The surface covered by this nanobody spans the end of a helix, a stretch near the N-terminus and the loops beside them, mixing hydrophobic side chains with charged ones. It belongs to large ribosomal subunit protein uL23 from Leuconostoc mesenteroides subsp. mesenteroides.

Target sequence: MDARDIIRRPIITEASMAQTERKRYVFEVDTRATKPEIKKAIEEIFEVKVSGLNTANVRGKKKRQGRYVGYTRKLKKATVTLSKDSKDIQIFNEG

Starting nanobody: DVQLQASGGGSVQAGGSLRLSCVASQNVSDLEAQGWYRQVPGSQRERVALIVNDFIMYAGSVEGRFTISRDNAKNSIYLQMNNLKPEDSAVYYCRAFTDGSYWGQGTQVTVSS

In silico complex, binder last:
């Protein structure tokens, strides 16, 4: 994993969508990314101001597909809180 | 250090289409983010479309009409603009982000009613 792939994708669930009303956004990030790296990437990529950041590692889950048993990949979840006067991150447009 | 050259602007009637191109000095697959921004006279620069690793996002005002894409073989980022409206008139800038933000020179888009 080369540096630069810190922010992978937004995590979109009913719960995470509700948090955007409180200026909180949930992203999947590189499992090796540190909080300072995640904050910098979010602020520069989305041109926003981060006031808080929490991370959690999410363990892979056991899955079955026919006769094969596998595991979902590990991921790191970052919950980003934007400053009150910051622009929103517009993850959802028209739908 | 990334250098970006934008092109494809011009004048078009409302309802028309334009395609903007931006050539990057390094592989676009190596960029964490790349996108298009525009600036309307008297306003601040606004984000139009952005590719961040695994996802794409659009400004609400352009969703359904604009499509961002990239061509890794040509180190290029494109913005296909359909059903253009006079309010889309602006100077359009391409942007790349790796360890910092890099900007191309603007290309003017003018949409007549």

All structures and effects on binding described here came from computation, not experiment. Residues are numbered sequentially along each chain, without an antibody numbering scheme. Every replacement was made in the binder, and each mutant was built on and compared with the reference, the best design up to that point.

At the start, the binder's CDR1 lay against target residues R4 to I7 and I45, its CDR2 covered D5, I7 to P10 and F46, and its CDR3 met the helix at A41, E44 and I45.

With F97->W, the predicted association with the target deteriorated sharply. F97, in CDR3, had rested on the target's A41, E44 and I45. The mutant could not be placed with confidence, so no new contacts could be read. The larger ring may have been hard to accommodate in this setting.

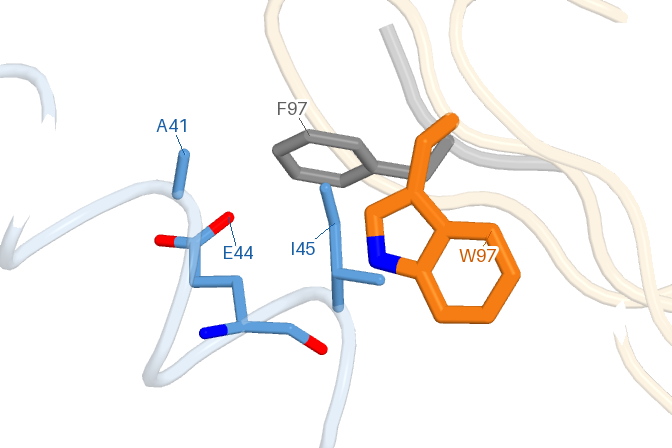
F97->W laid onto the earlier pose beside target A41, E44 and I45, with the old side chain gray, the new one orange and target residues blue. Dashes in these pictures mark polar contacts in a single prediction; a bond that most other predictions lack is treated as absent in the text.

The binder bearing R95->F was predicted to stick better than the reference. R95, in CDR3, had hydrogen-bonded to the backbone of the target's E44 and I45, whereas F95 packed against I45. Binder L50 and Y37 also reached I45, and binder R45 gained a backbone hydrogen bond with target K87. A nonpolar ring plausibly suited this hydrophobic spot better than a charge. This mutant became the reference.

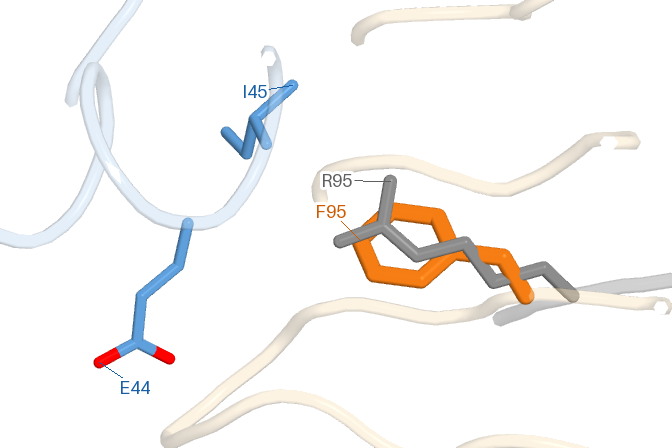
R95->F beside target E44 and I45.

For M57->E, the computed affinity was far lower than the reference's. M57, in CDR2, had lain against the target's F46, I89 and I91, and the mutant had no reliable pose. Putting a carboxylate among hydrophobic residues can be costly, which may have mattered in this background.

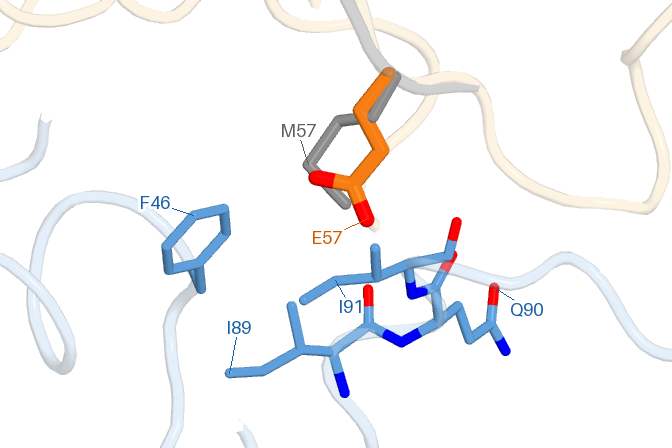
M57->E laid onto the earlier pose near target F46, I89, Q90 and I91.

In terms of predicted binding, F97->L + D99->S was a large step backward. In CDR3, F97 had covered the target's A41, E44 and I45, while D99 made a backbone hydrogen bond with K40. No trustworthy complex emerged. The pair removed both an aromatic ring and a negative charge near a lysine, and their effects could not be separated.

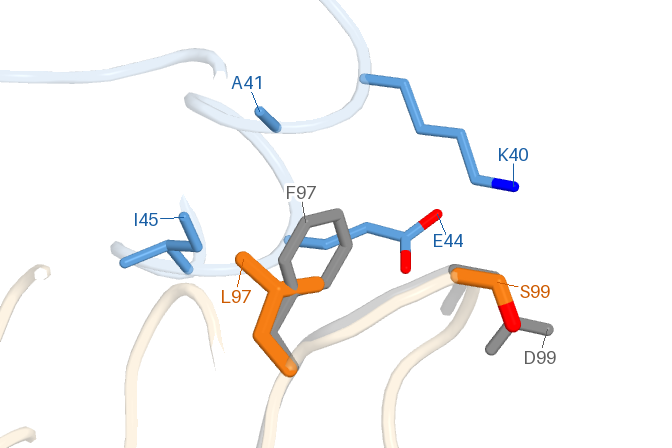
F97->L + D99->S laid onto the earlier pose near target K40, A41, E44 and I45.

Applied to this binder, E32->D was predicted to be detrimental. E32, in CDR1, had packed against the target's D5, I6 and I45 and hydrogen-bonded to the backbone of I6 and I7. D32 managed only a hydrogen bond to the D5 backbone, and binder L50 and V52 lost touch with target F46. Aspartate keeps the charge but is one methylene shorter, so reach seemed to matter.

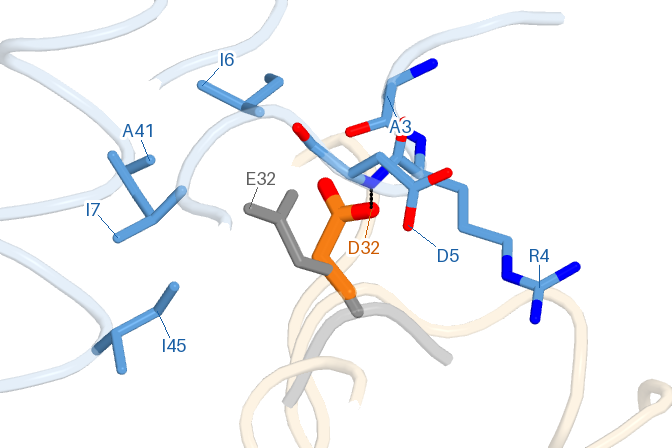
E32->D beside target A3 to I7, A41 and I45.

According to the model, L50->M + S101->L probably lowered affinity a great deal. L50, in CDR2, had sat on the target's I45 and F46, and S101, in CDR3, had hydrogen-bonded to E44. The mutant's placement was uncertain. Either the more flexible methionine or a leucine beside the target's carboxylate could have been responsible.

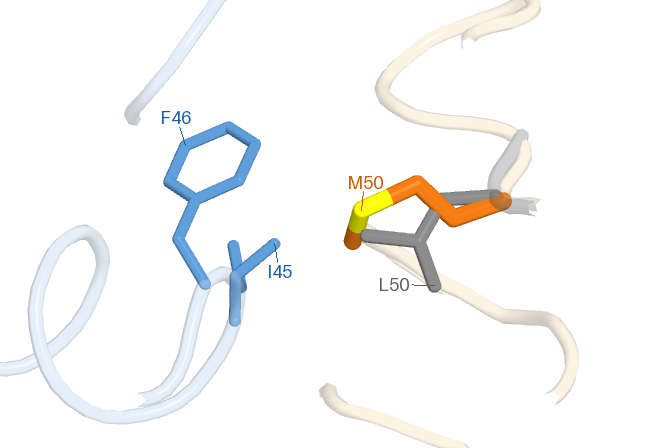
L50->M laid onto the earlier pose against target I45 and F46.

With F97->W, now alongside F95, the predicted association held about level. W97 kept the phenylalanine's contacts with target A41, E44 and I45, extended to I6 and K40, and hydrogen-bonded to E44. Binder D99 gained a salt bridge with target K40, but S101 gave up its hydrogen bonds to E44. Gains and losses may have cancelled, and the reference stayed unchanged.

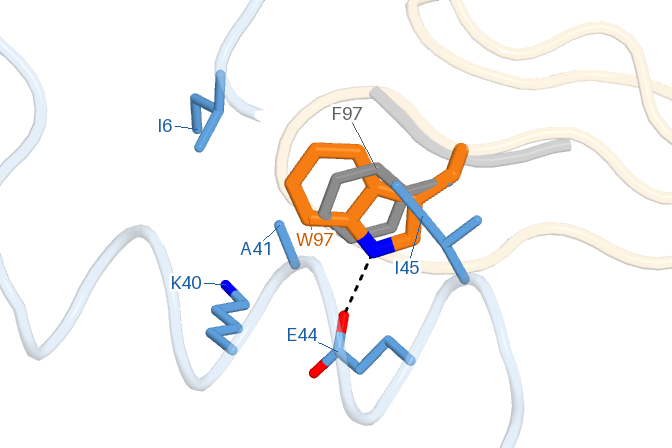
F97->W among target I6, K40, A41, E44 and I45.

The binder bearing N53->S + Y58->F was expected to stick about as well as the reference. In CDR2, S53 preserved the asparagine's contact with target D5 and its hydrogen bond to the I7 backbone, and added packing against R8. Y58 had made a backbone hydrogen bond with target N93, whereas F58 only grazed Q90. The pair was not carried forward.

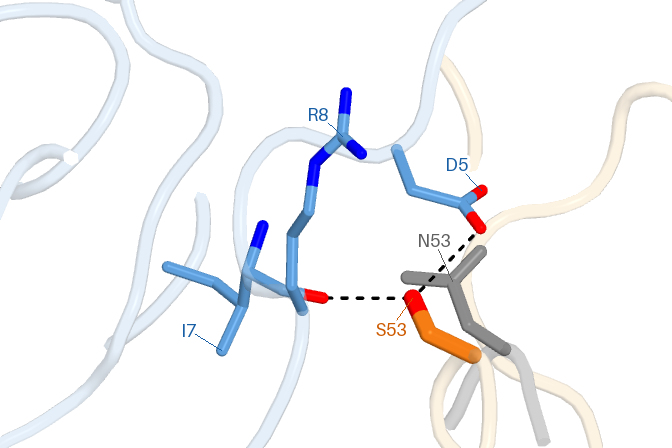
N53->S beside target D5, I7 and R8.

For L50->F + V52->P, the computed affinity was much lower. L50 had contacted the target's I45 and F46, and its CDR2 neighbor V52 had contacted I7 and F46. The model found no convincing arrangement. Phenylalanine adds bulk, while proline restricts the backbone and removes its amide hydrogen, so either might have disturbed this patch.

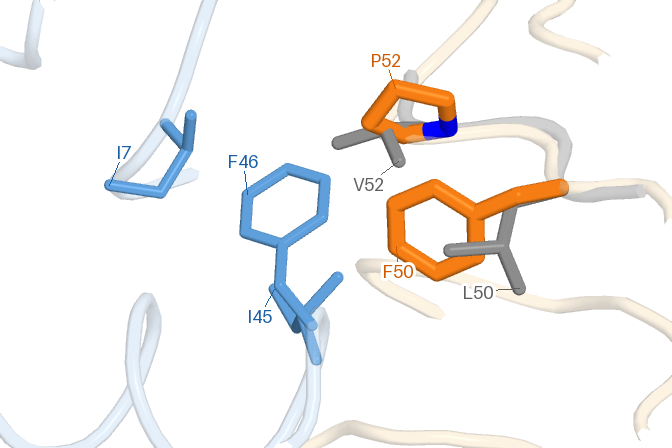
L50->F + V52->P laid onto the earlier pose near target I7, I45 and F46.

In terms of modelled binding, S101->N was a major setback. Serine had hydrogen-bonded to target E44 through both backbone and side chain, and the mutant gave no dependable pose. Those bonds had vanished at no net cost with W97, so their loss alone was a poor explanation. This position may instead have had little room for a larger residue.

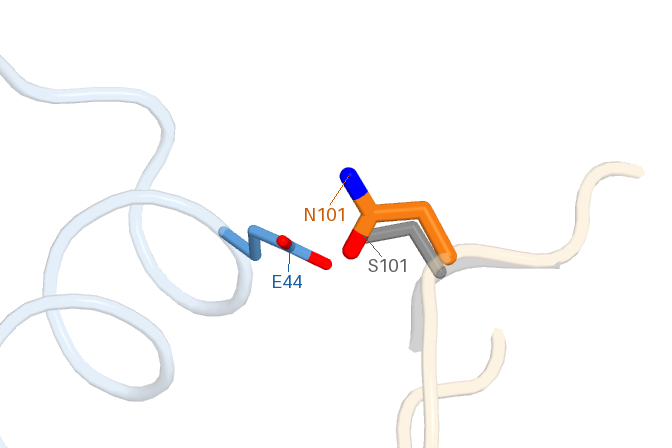
S101->N laid onto the earlier pose beside target E44.

Applied to this binder, N53->S + M57->E was predicted to be beneficial. S53 kept the hydrogen bond to the target's I7 backbone and packed against R8 in place of D5. E57 retained methionine's contact with F46 and hydrogen-bonded to the Q90 backbone, while binder V52 reached target I45. Since M57->E alone had fared badly, the gain apparently depended on the combination, though the contacts did not show why. Both replacements entered the reference.

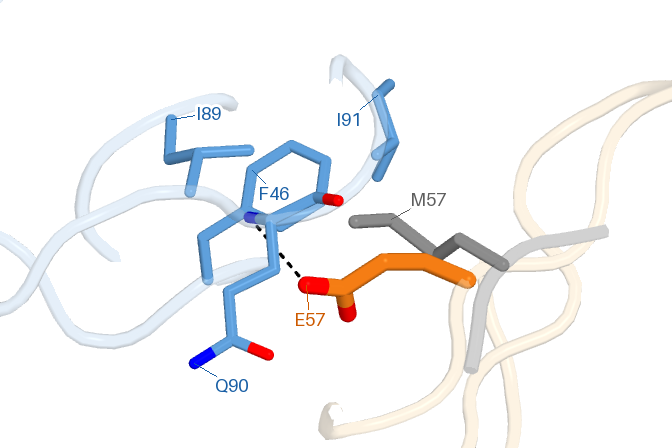
M57->E near target F46, I89, Q90 and I91.

According to the model, E32->D probably lowered the affinity of this new reference. D32 kept a hydrogen bond to the target's I6 backbone but lost the one to I7, along with glutamate's packing, and sat close to the like-charged D5. Binder V52 also left target I45 and F46. Again, the shorter side chain seemed unable to span the site.

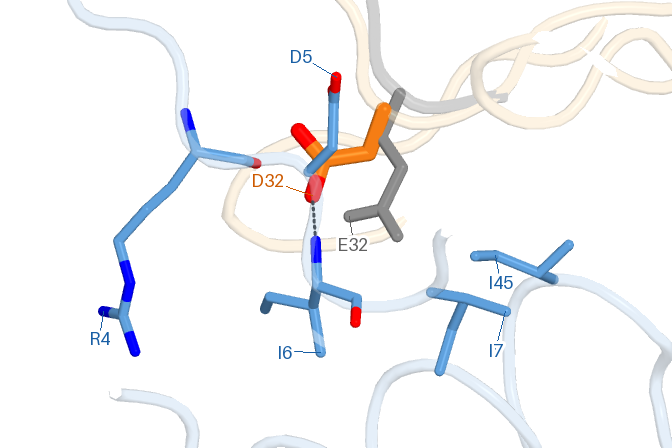
E32->D beside target R4 to I7 and I45.

With G100->R, the predicted association deteriorated severely. G100, in CDR3, had only brushed the target's K40 and E44, and the mutant could not be positioned reliably. Arginine might have crowded the helix, repelled K40 or disfavored a turn that needed glycine's flexibility.

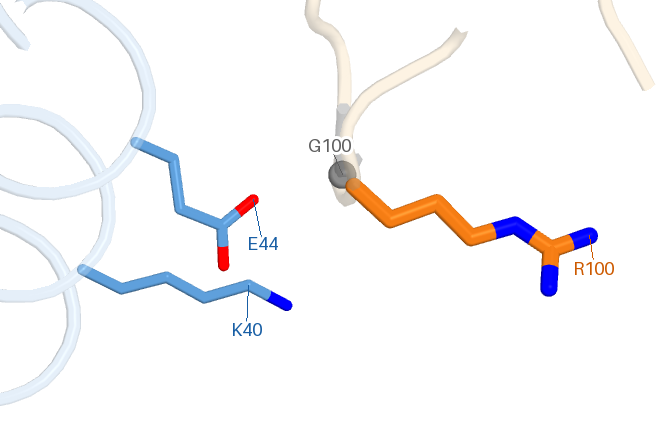
G100->R laid onto the earlier pose near target K40 and E44.

The binder bearing L50->T was predicted to stick far worse than the reference. Leucine had covered the target's I45 and F46, and no credible pose was found with threonine. A shorter, partly polar side chain would presumably have left these hydrophobic residues poorly covered.

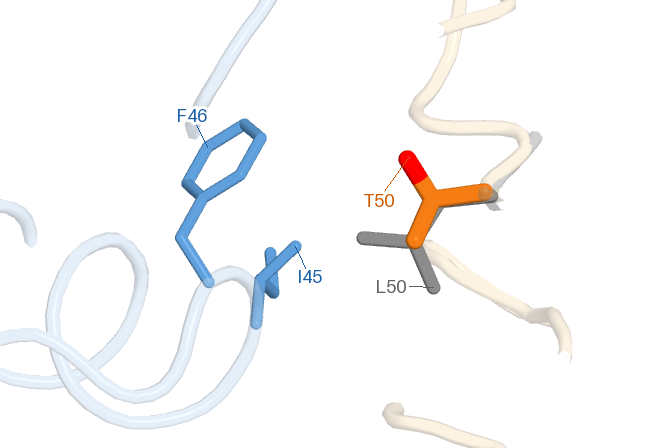
L50->T laid onto the earlier pose against target I45 and F46.

For F97->W, now alongside F95, S53 and E57, the computed affinity was higher. Tryptophan again added target I6, K40 and a hydrogen bond to E44 to phenylalanine's contacts, with D99 gaining its salt bridge and S101 losing its bonds to E44. This time binder S53 also packed against and hydrogen-bonded to target D5, although V52 left I45. That extra polar contact may have tipped the balance. This mutant became the reference.

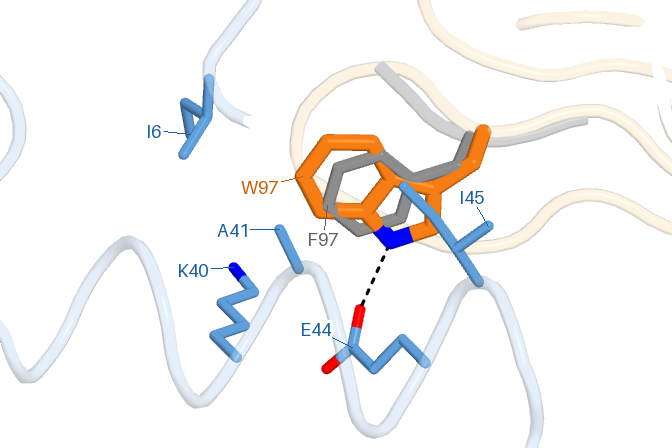
F97->W among target I6, K40, A41, E44 and I45.

In terms of predicted binding, L50->I was neither a gain nor a loss. Leucine had packed against the target's I45 and F46, while isoleucine made only slight contact with I45. Binder V52 regained target I45, perhaps compensating, although F55 and E57 lost I91. The reference kept leucine.

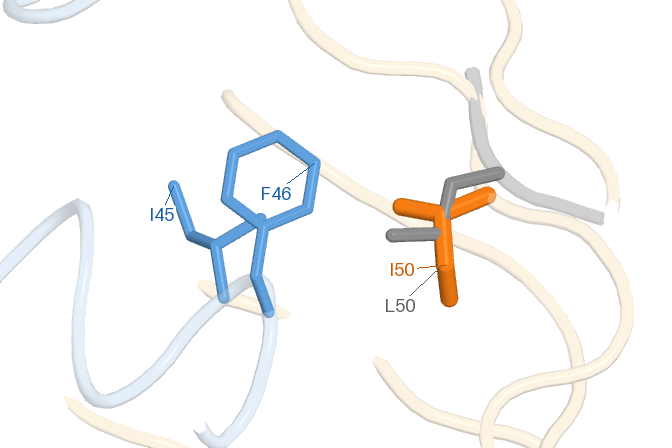
L50->I beside target I45 and F46.

Applied to this binder, S53->W + Y58->I was predicted to be strongly detrimental. W53 still touched target D5 but lost serine's hydrogen bonds to D5 and the I7 backbone, and its contact with R8. Position 58 merely skimmed target Q90 before and after. Binder F55 also lost target I7 and I91, and E57 lost I91. These changes pointed toward the bulky tryptophan, but neither replacement was tested alone, and neither was kept.

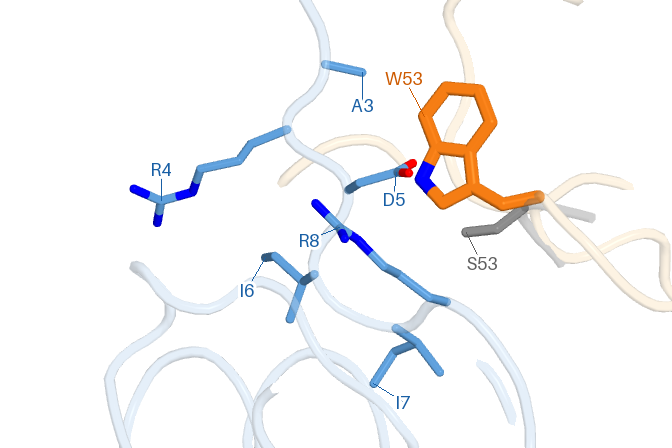
S53->W beside target A3 to R8.

The best design overall carried N53->S + M57->E + R95->F + F97->W. It was predicted to bind far better than the starting nanobody, with a confidently modelled interface.

Final sequence: DVQLQASGGGSVQAGGSLRLSCVASQNVSDLEAQGWYRQVPGSQRERVALIVSDFIEYAGSVEGRFTISRDNAKNSIYLQMNNLKPEDSAVYYCFAWTDGSYWGQGTQVTVSS

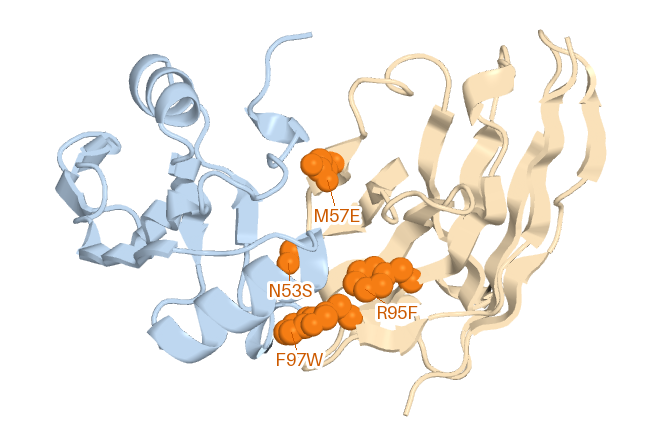
The final complex, with the target pale blue, the binder pale orange and side chains that differ from the start as orange spheres.

For this target, the predictions favored hydrophobic cover over its I45 and F46. In the binder, that meant phenylalanine at 95 and leucine or isoleucine at 50, supported by V52 and by F55, which spread across target I7 to P10, F46 and I91. Position 97 suited an aromatic ring against the helix, with tryptophan preferred only once F95, S53 and E57 were present.

Around that center, the predictions favored polar residues of the right length in the binder: glutamate at 32 to reach the target's I6 and I7 backbone, and serine at 53 beside D5 and I7, paired with glutamate at 57 near Q90. Binder D99 met target K40, and framework residues Y37, R45, R47 and W103 lined the target's I45 to E47, K87 and D88.

The predictions argued against shortening binder E32, placing threonine at 50, enlarging G100 or S101, and introducing E57 without S53. They also warned against judging a replacement in just one background, since the same tryptophan at 97 was computed to be harmful, neutral and helpful as the rest of the binder changed.